Substitutions in a minibinder designed against ribosomal protein L23

The target is 50S ribosomal protein L23 from a marine metagenome: MNVNNQYAFKVDVNSTKREIKKAVEEYFSVEVNKVRVLKVKGKSKRSRFRIKKRPNWKKAYVSLAEGQTIDVGME

The starting binder is a helical protein of 81 residues: PSLVERIIRRLFRRMRRRGIPVSSSDFDLAVRALREVKDRGFSREEGVDFIWRVMVENGYPVTFTIVMNHAVDLLMRALSQ

Backbone model:
Amino acid sequence: MNVNNQYAFKVDVNSTKREIKKAVEEYFSVEVNKVRVLKVKGKSKRSRFRIKKRPNWKKAYVSLAEGQTIDVGME
Amino acid sequence: PSLVERIIRRLFRRMRRRGIPVSSSDFDLAVRALREVKDRGFSREEGVDFIWRVMVENGYPVTFTIVMNHAVDLLMRALSQ
Repeated sequence: MNVNNQYAFKVDVNSTKREIKKAVEEYFSVEVNKVRVLKVKGKSKRSRFRIKKRPNWKKAYVSLAEGQTIDVGME
Repeated sequence: PSLVERIIRRLFRRMRRRGIPVSSSDFDLAVRALREVKDRGFSREEGVDFIWRVMVENGYPVTFTIVMNHAVDLLMRALSQ
């Protein structure tokens, strides 16, 4: 969901704000204003006859400078 | 080429322009993963979760994961039109 130049990505838990900022800026050729991250615990669930471990993950919220967009849903 | 192939081709062409190496096996994996999202009728959230698992399980760096998050968004936009 993009909210006024903010974009969300699901990334590996070991990804850093610096790595995420660099990747977005370099690939999309945009200026990133801020990266916020939230670690999310992977839940362990029993599925029928076995245990399934879901790995932890990180949600990254990337804010772009004014007038910058990632070309998603725009054209 | 299929919708999935067009999306991955576009994104991987840009990756190469940025100096990020991508192999034919990287391309094939990305196409297969995104095709699964399309064929299984995943929602955006389900699709992003599936893609994330594929990227992490195959040891891809964060740039690939971010690009593939974007690929799911492009796919969902195209399917909604």

The site on the target combines a helix (Glu19 to Phe28), strand residues (Ala8 to Val11, and Trp57) and loops, including Ile70 to Met74. Binder helix 1 lies against target Tyr27, helix 3 meets target Lys10 and Val11, and helix 4 runs across the nonpolar surface around target Phe9, Val24 and Phe28. All structures and effects on binding are computed by a structure prediction model, and none is measured. Each round alters the baseline, the best design so far, which is initially the starting binder.

Round 1 changes leucine 11 to serine in helix 1. The predicted interface is likely as good as the baseline's. Serine keeps the backbone hydrogen bond to target Tyr27 but gives up leucine's packing against it, and binder His70 loses touch with target Val72. The leucine's nonpolar contact therefore seems dispensable. The baseline stays.

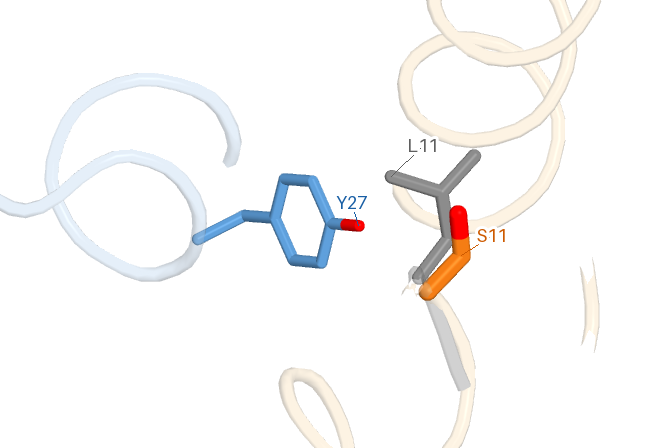
Leucine 11 to serine beside target Tyr27, with the old side chain in gray, the new one in orange and the target in blue. Dashes in these pictures mark polar contacts in a single prediction; a bond that most other predictions lack is treated as absent in the text.

Round 2 changes arginine 18 to glutamine, also in helix 1. The model predicts essentially unaltered binding. Like arginine, glutamine hydrogen bonds to target Ser29 and the backbone of Glu26 and Tyr27, though it leans on Tyr27 instead of Glu26. Binder Arg14 gains bonds to the backbone of target Tyr27 and Phe28. A neutral donor apparently serves as well as a charged one, and the baseline is retained.

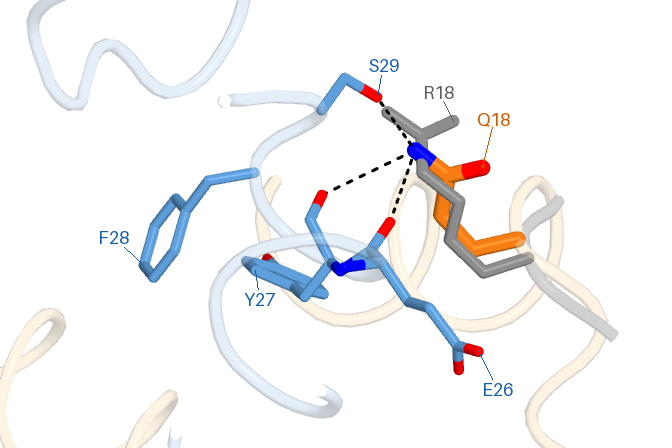
Arginine 18 to glutamine, with target Glu26, Tyr27, Phe28 and Ser29.

Round 3 changes leucine 11 to glycine, valine 48 to leucine, aspartate 49 to glutamine and valine 62 to threonine. The computed outlook for binding is likely negative. Gly11 only grazes target Tyr27. In helix 3, Leu48 largely loses contact with target Lys10, and Gln49 makes a hydrogen bond to that lysine in place of a salt bridge. In helix 4, Thr62 bonds to target Ser15 and touches Ile20 but leaves Val11 and Glu19. Weaker pairing with Lys10 is one possible cause among several, and the set is dropped.

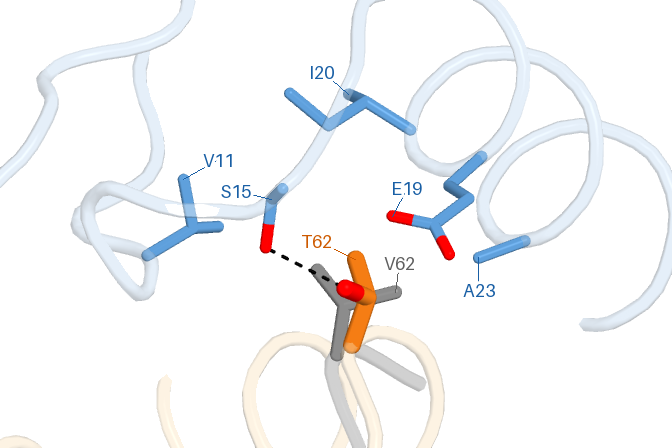
Valine 62 to threonine, with target Val11, Ser15, Glu19, Ile20 and Ala23.

Round 4 changes arginine 14 to lysine, arginine 18 to glutamine, asparagine 69 to phenylalanine and leucine 74 to asparagine. The predicted interface is likely far worse than the baseline's. The model cannot place this binder reliably, so its contacts are unknown. In the baseline, Asn69 of helix 4 hydrogen bonds to the backbone of target Lys10, which a phenylalanine side chain cannot do. That loss may matter, but it is not isolated. The variant is discarded.

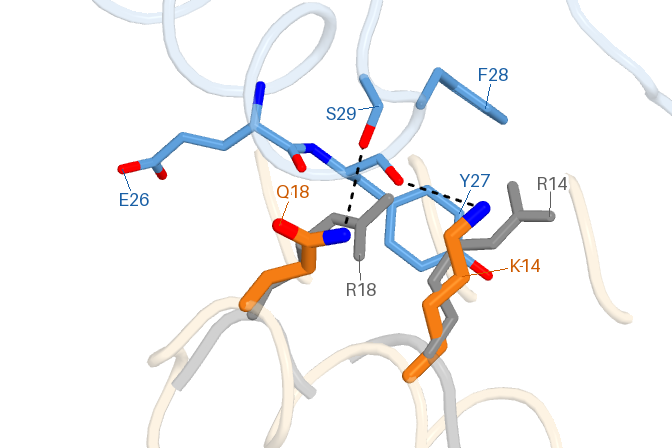
Arginine 18 to glutamine and arginine 14 to lysine, with target Glu26 to Ser29.

Round 5 changes arginine 18 to tryptophan, tryptophan 52 to arginine, asparagine 69 to glutamine and arginine 77 to serine. The model predicts severely impaired binding and again finds no dependable placement. In the baseline, Trp52 of helix 3 rests against target Lys10, Val11, Pro55, Asn56 and Trp57 and bonds to the Val11 backbone. Arginine would replace that broad ring with a positive charge near a lysine, a plausible but unproven cause. The baseline stands.

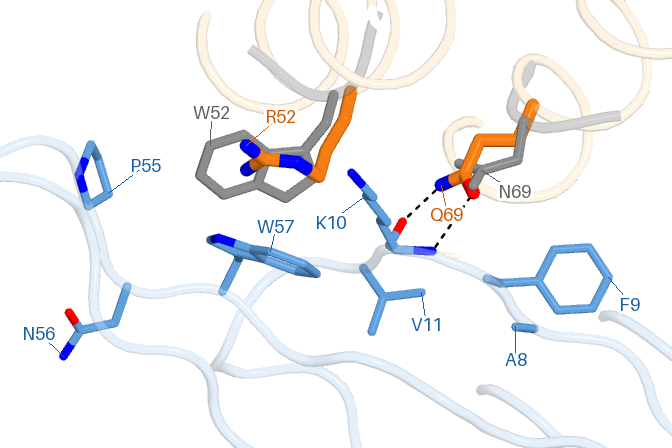
Tryptophan 52 to arginine and asparagine 69 to glutamine, with target residues including Phe9, Lys10, Val11 and Trp57.

Round 6 changes tryptophan 52 to phenylalanine, threonine 63 to valine, isoleucine 66 to arginine and asparagine 69 to glutamine. The computed outlook is likely strongly negative. Phe52 lacks the indole NH and loses the bond to target Val11, along with contact to Pro55 and Asn56. Arg66, in helix 4, brings a charge against target Phe9 and Phe28 and gives up isoleucine's contacts with Ile20 and Val24. Either change could outweigh the closer fit of Val63 to target Ala23, while Gln69 keeps its bond to the target backbone. None is kept.

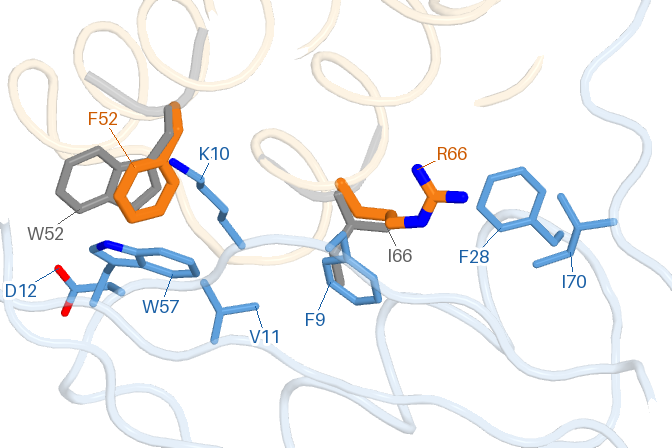
Tryptophan 52 to phenylalanine and isoleucine 66 to arginine, with target residues including Phe9, Val11, Phe28 and Trp57.

Round 7 changes leucine 74 to valine in helix 4. The predicted interface is likely better than the baseline's. Leucine only brushes target Asp71, whereas valine nestles against target Val72 and Met74. The shorter, branched side chain seems to suit this nonpolar stretch of loop, even though binder Leu11 stops packing against target Tyr27. This variant becomes the baseline.

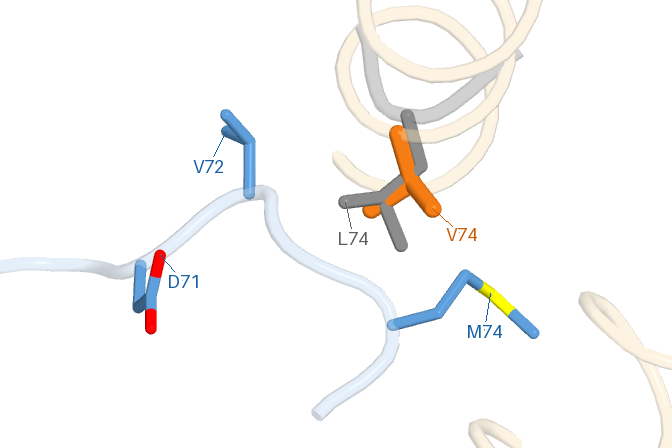
Leucine 74 to valine, with target Asp71, Val72 and Met74.

Round 8 changes leucine 11 to phenylalanine. The model predicts greatly impaired binding. The backbone hydrogen bond to target Tyr27 persists, and binder His70 gains one to the backbone of target Asp71, so the contacts do not explain the decline. Since serine was tolerated earlier, the position may lack room for a large, rigid ring. Leu11 stays.

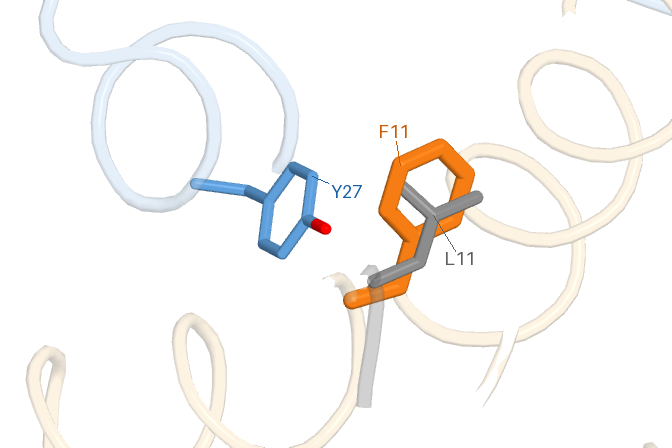
Leucine 11 to phenylalanine beside target Tyr27.

Round 9 changes asparagine 69 to glutamine. The computed outlook is likely positive. Glutamine keeps the contact with target Phe9 and the bond to the Lys10 backbone, and now also lies against Lys10, so its extra methylene may improve the fit along the strand. Binder Arg10 and Ile66 reach target Glu75 and Phe28 respectively, while binder Met15, Val48 and Thr63 lose contacts. The same substitution was present in rounds 5 and 6, which suggests that its companions caused those declines. Gln69 joins Val74 in the baseline.

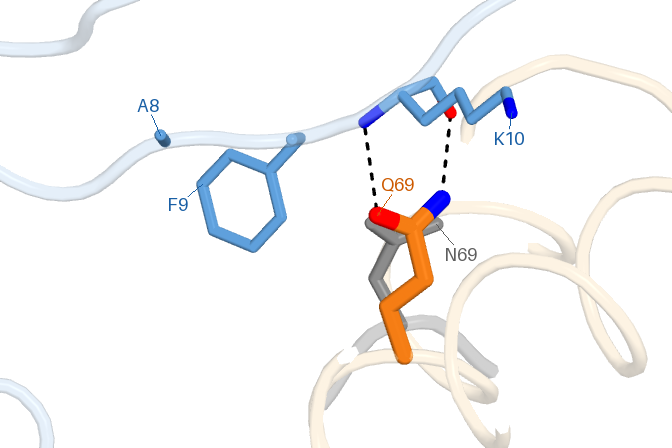
Asparagine 69 to glutamine, with target Ala8, Phe9 and Lys10.

Round 10 changes arginine 18 to glutamine on this newer baseline. The predicted interface is likely equivalent. This time glutamine only skims target Glu26, Tyr27 and Ser29, losing arginine's hydrogen bonds. Binder Arg14 again bonds to the backbone of target Tyr27 and Phe28, which may compensate. The substitution is not adopted.

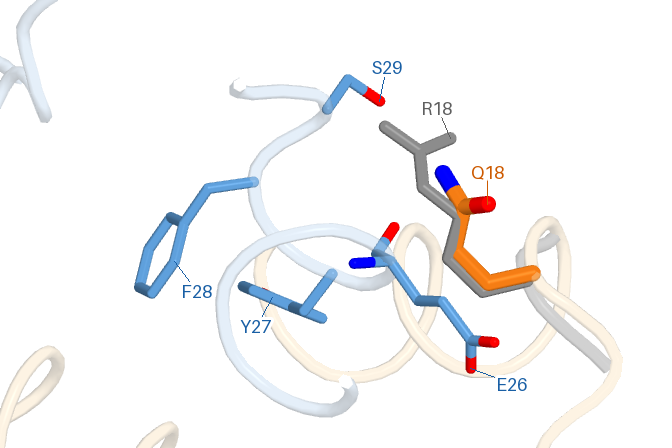
Arginine 18 to glutamine near target Glu26, Tyr27, Phe28 and Ser29.

Round 11 changes serine 25 to arginine in helix 2. The model predicts about the same binding. Neither side chain makes lasting contact with the target, which probably accounts for the tolerance. Elsewhere, binder Arg10 trades its contact with target Glu75 for a bond to the Gly73 backbone. The baseline is unchanged.

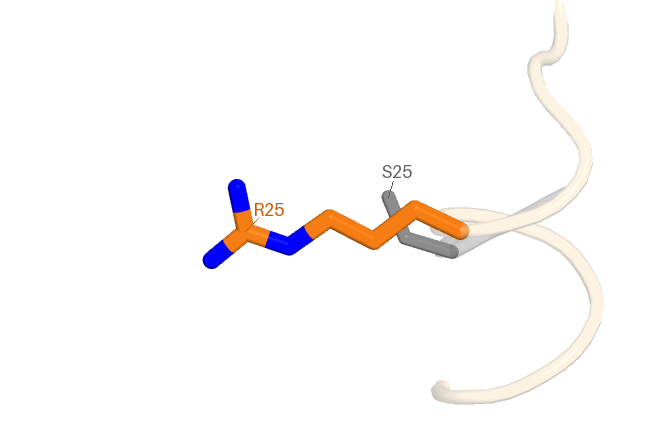
Serine 25 to arginine, with no target residue close enough to be drawn.

Round 12 changes arginine 10 to lysine, tryptophan 52 to histidine, histidine 70 to leucine and valine 74 to arginine. The computed outlook is likely negative. Lysine, in helix 1, loses arginine's bonds to the backbone of target Met74 and Glu75, and Arg74 gives up valine's snug contact with target Val72 and Met74. The smaller His52 no longer reaches target Pro55 or Trp57, while Leu70 preserves the contacts with target Phe28 and Val72. The grip appears to loosen at both the terminal loop and the strand region, and the set is dropped.

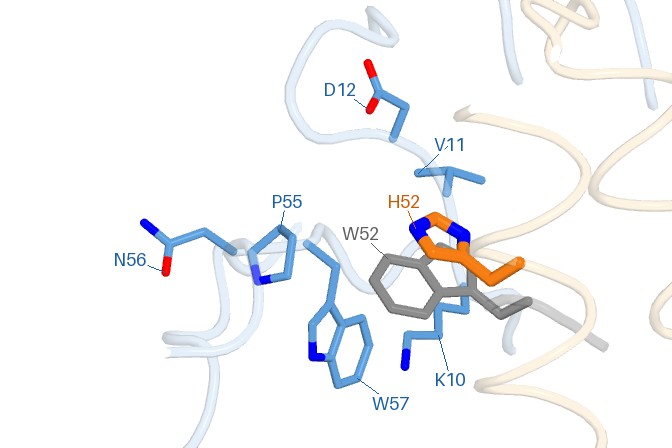
Tryptophan 52 to histidine, with target residues including Lys10, Val11, Pro55 and Trp57.

Round 13 changes arginine 18 to glutamine, valine 22 to alanine, threonine 65 to valine and arginine 77 to histidine. The predicted interface is likely better than the baseline's. Gln18 keeps the hydrogen bonds to target Glu26, Tyr27 and Ser29, while binder Arg14 adds bonds to the backbone of target Tyr27 and Phe28. Ala22 sits in a loop without steady target contact. In helix 4, Val65 lightly touches target Lys10 and Val11, and His77 meets target Val72 as arginine did. Glutamine 18 alone was neutral twice, so the gain cannot be assigned to it or to any other single change. All four enter the baseline.

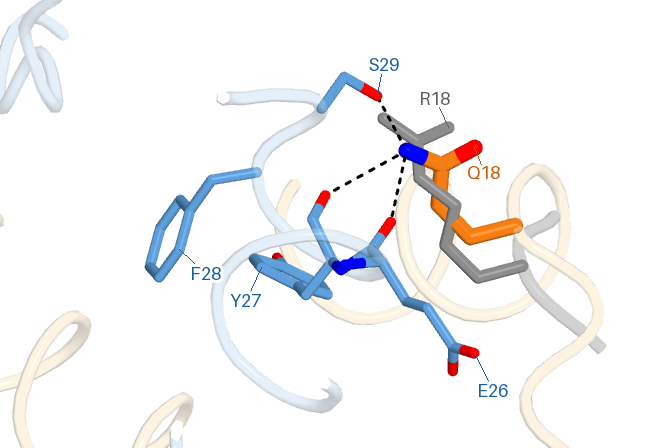
Arginine 18 to glutamine, shown with target Glu26 to Ser29.

Round 14 changes leucine 11 to arginine, arginine 14 to lysine, valine 67 to alanine and aspartate 73 to glutamate. The model predicts impaired binding. Arg11 forms a salt bridge with target Glu75, but binder Ile7 and Arg10 lose contact with target Met74. Lys14 holds target Tyr27 and lets go of Phe28. In helix 4, Ala67 still touches target Tyr27, and Glu73 remains peripheral. The new charge pair apparently fails to offset the other changes, and the baseline stays.

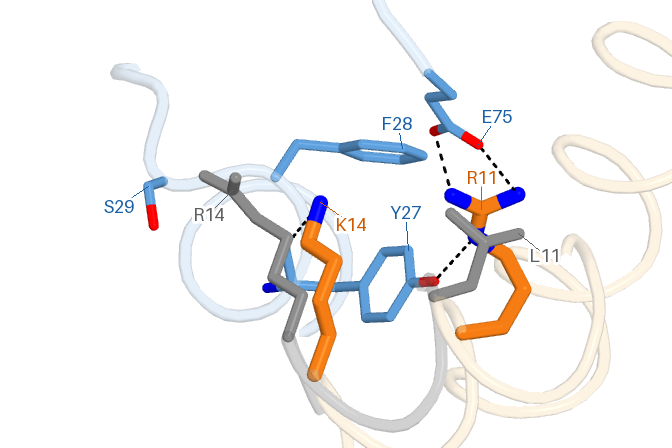
Arginine 14 to lysine and leucine 11 to arginine, with target Tyr27, Phe28, Ser29 and Glu75.

Round 15 changes glutamine 69 to glutamate. The computed outlook is likely neutral. Glutamate lies against target Lys10 and bonds to its backbone just as glutamine does, without forming a salt bridge. Length and the ability to accept a hydrogen bond seem to matter more here than charge. Gln69 is retained.

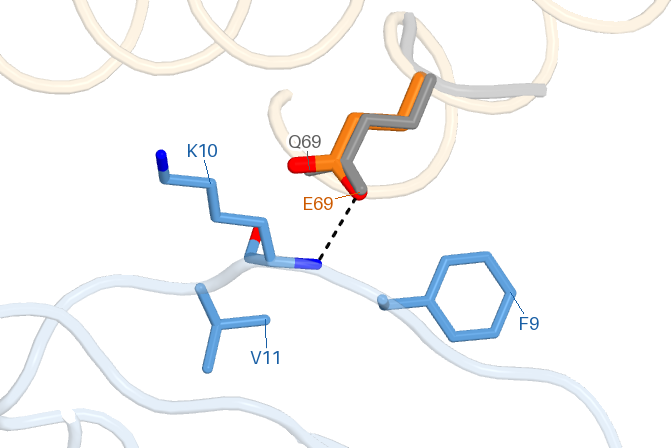
Glutamine 69 to glutamate, with target Phe9, Lys10 and Val11.

Round 16 changes arginine 14 to asparagine. The predicted interface is likely on a par with the baseline's. Asparagine keeps the contact and backbone bond with target Tyr27 but does not reach Phe28, and binder Gln18 loses its two bonds to the target backbone. Binder Ile66 regains contact with target Phe28. The full hydrogen bond network at this helix end appears unnecessary. The baseline keeps Arg14.

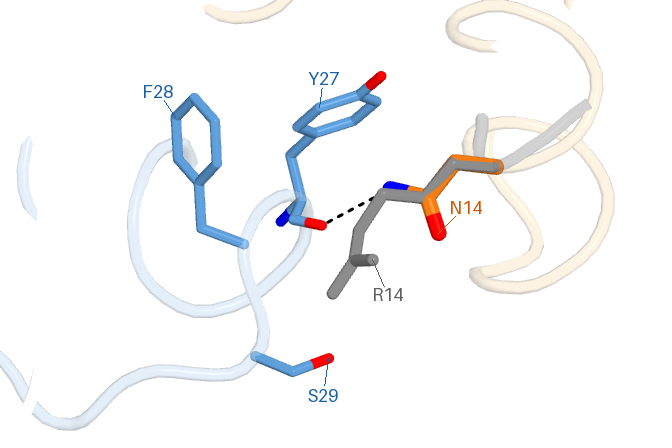
Arginine 14 to asparagine, with target Tyr27, Phe28 and Ser29.

Round 17 changes isoleucine 7 to tryptophan, aspartate 49 to phenylalanine, tryptophan 52 to lysine and valine 62 to leucine. The model predicts severely impaired binding and cannot position the binder with confidence. The set removes the aspartate that pairs with target Lys10 and puts a like charge where Trp52 lay against it. It also enlarges the side chains that touched target Met74 (position 7) and Val11 (position 62). Any of these could contribute, and none is kept.

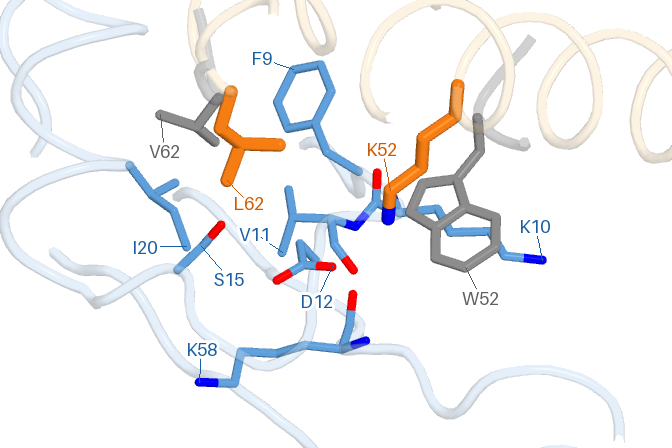
Tryptophan 52 to lysine and valine 62 to leucine, laid onto the baseline's pose, with target residues including Phe9, Lys10, Val11 and Ser15.

The best design overall is that of round 13, whose interface is predicted with confidence and is expected to be far better than the starting one. It carries Gln18, Ala22, Val65, Gln69, Val74 and His77.

Its sequence is: PSLVERIIRRLFRRMRRQGIPASSSDFDLAVRALREVKDRGFSREEGVDFIWRVMVENGYPVTFVIVMQHAVDVLMHALSQ

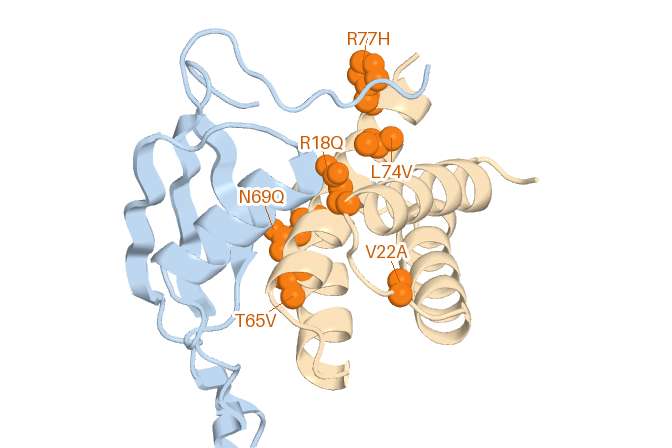
The final complex, with the target in pale blue, the binder in pale orange and the side chains that differ from the start as orange spheres.

For this target, the predictions favor a compact nonpolar residue at binder position 74, against target Val72 and Met74, and glutamine or glutamate at position 69, reaching the backbone of target Lys10. Single substitutions support both preferences. They also appear to favor Trp52 across target Lys10, Val11, Pro55 and Trp57, Asp49 paired with target Lys10, and nonpolar Val62 and Ile66 over target Val11, Phe9 and Val24. Every variant replacing one of these four is predicted to bind worse, although each carries other changes too.

Around target Tyr27, the predictions accept hydrogen bond donors at binder positions 14 and 18, with either one tolerating a neutral amide. They most clearly disfavor phenylalanine at binder position 11. On the weaker evidence of combined substitutions, they also argue against shrinking Trp52 and against positive charge at binder positions 52, 66 and 74.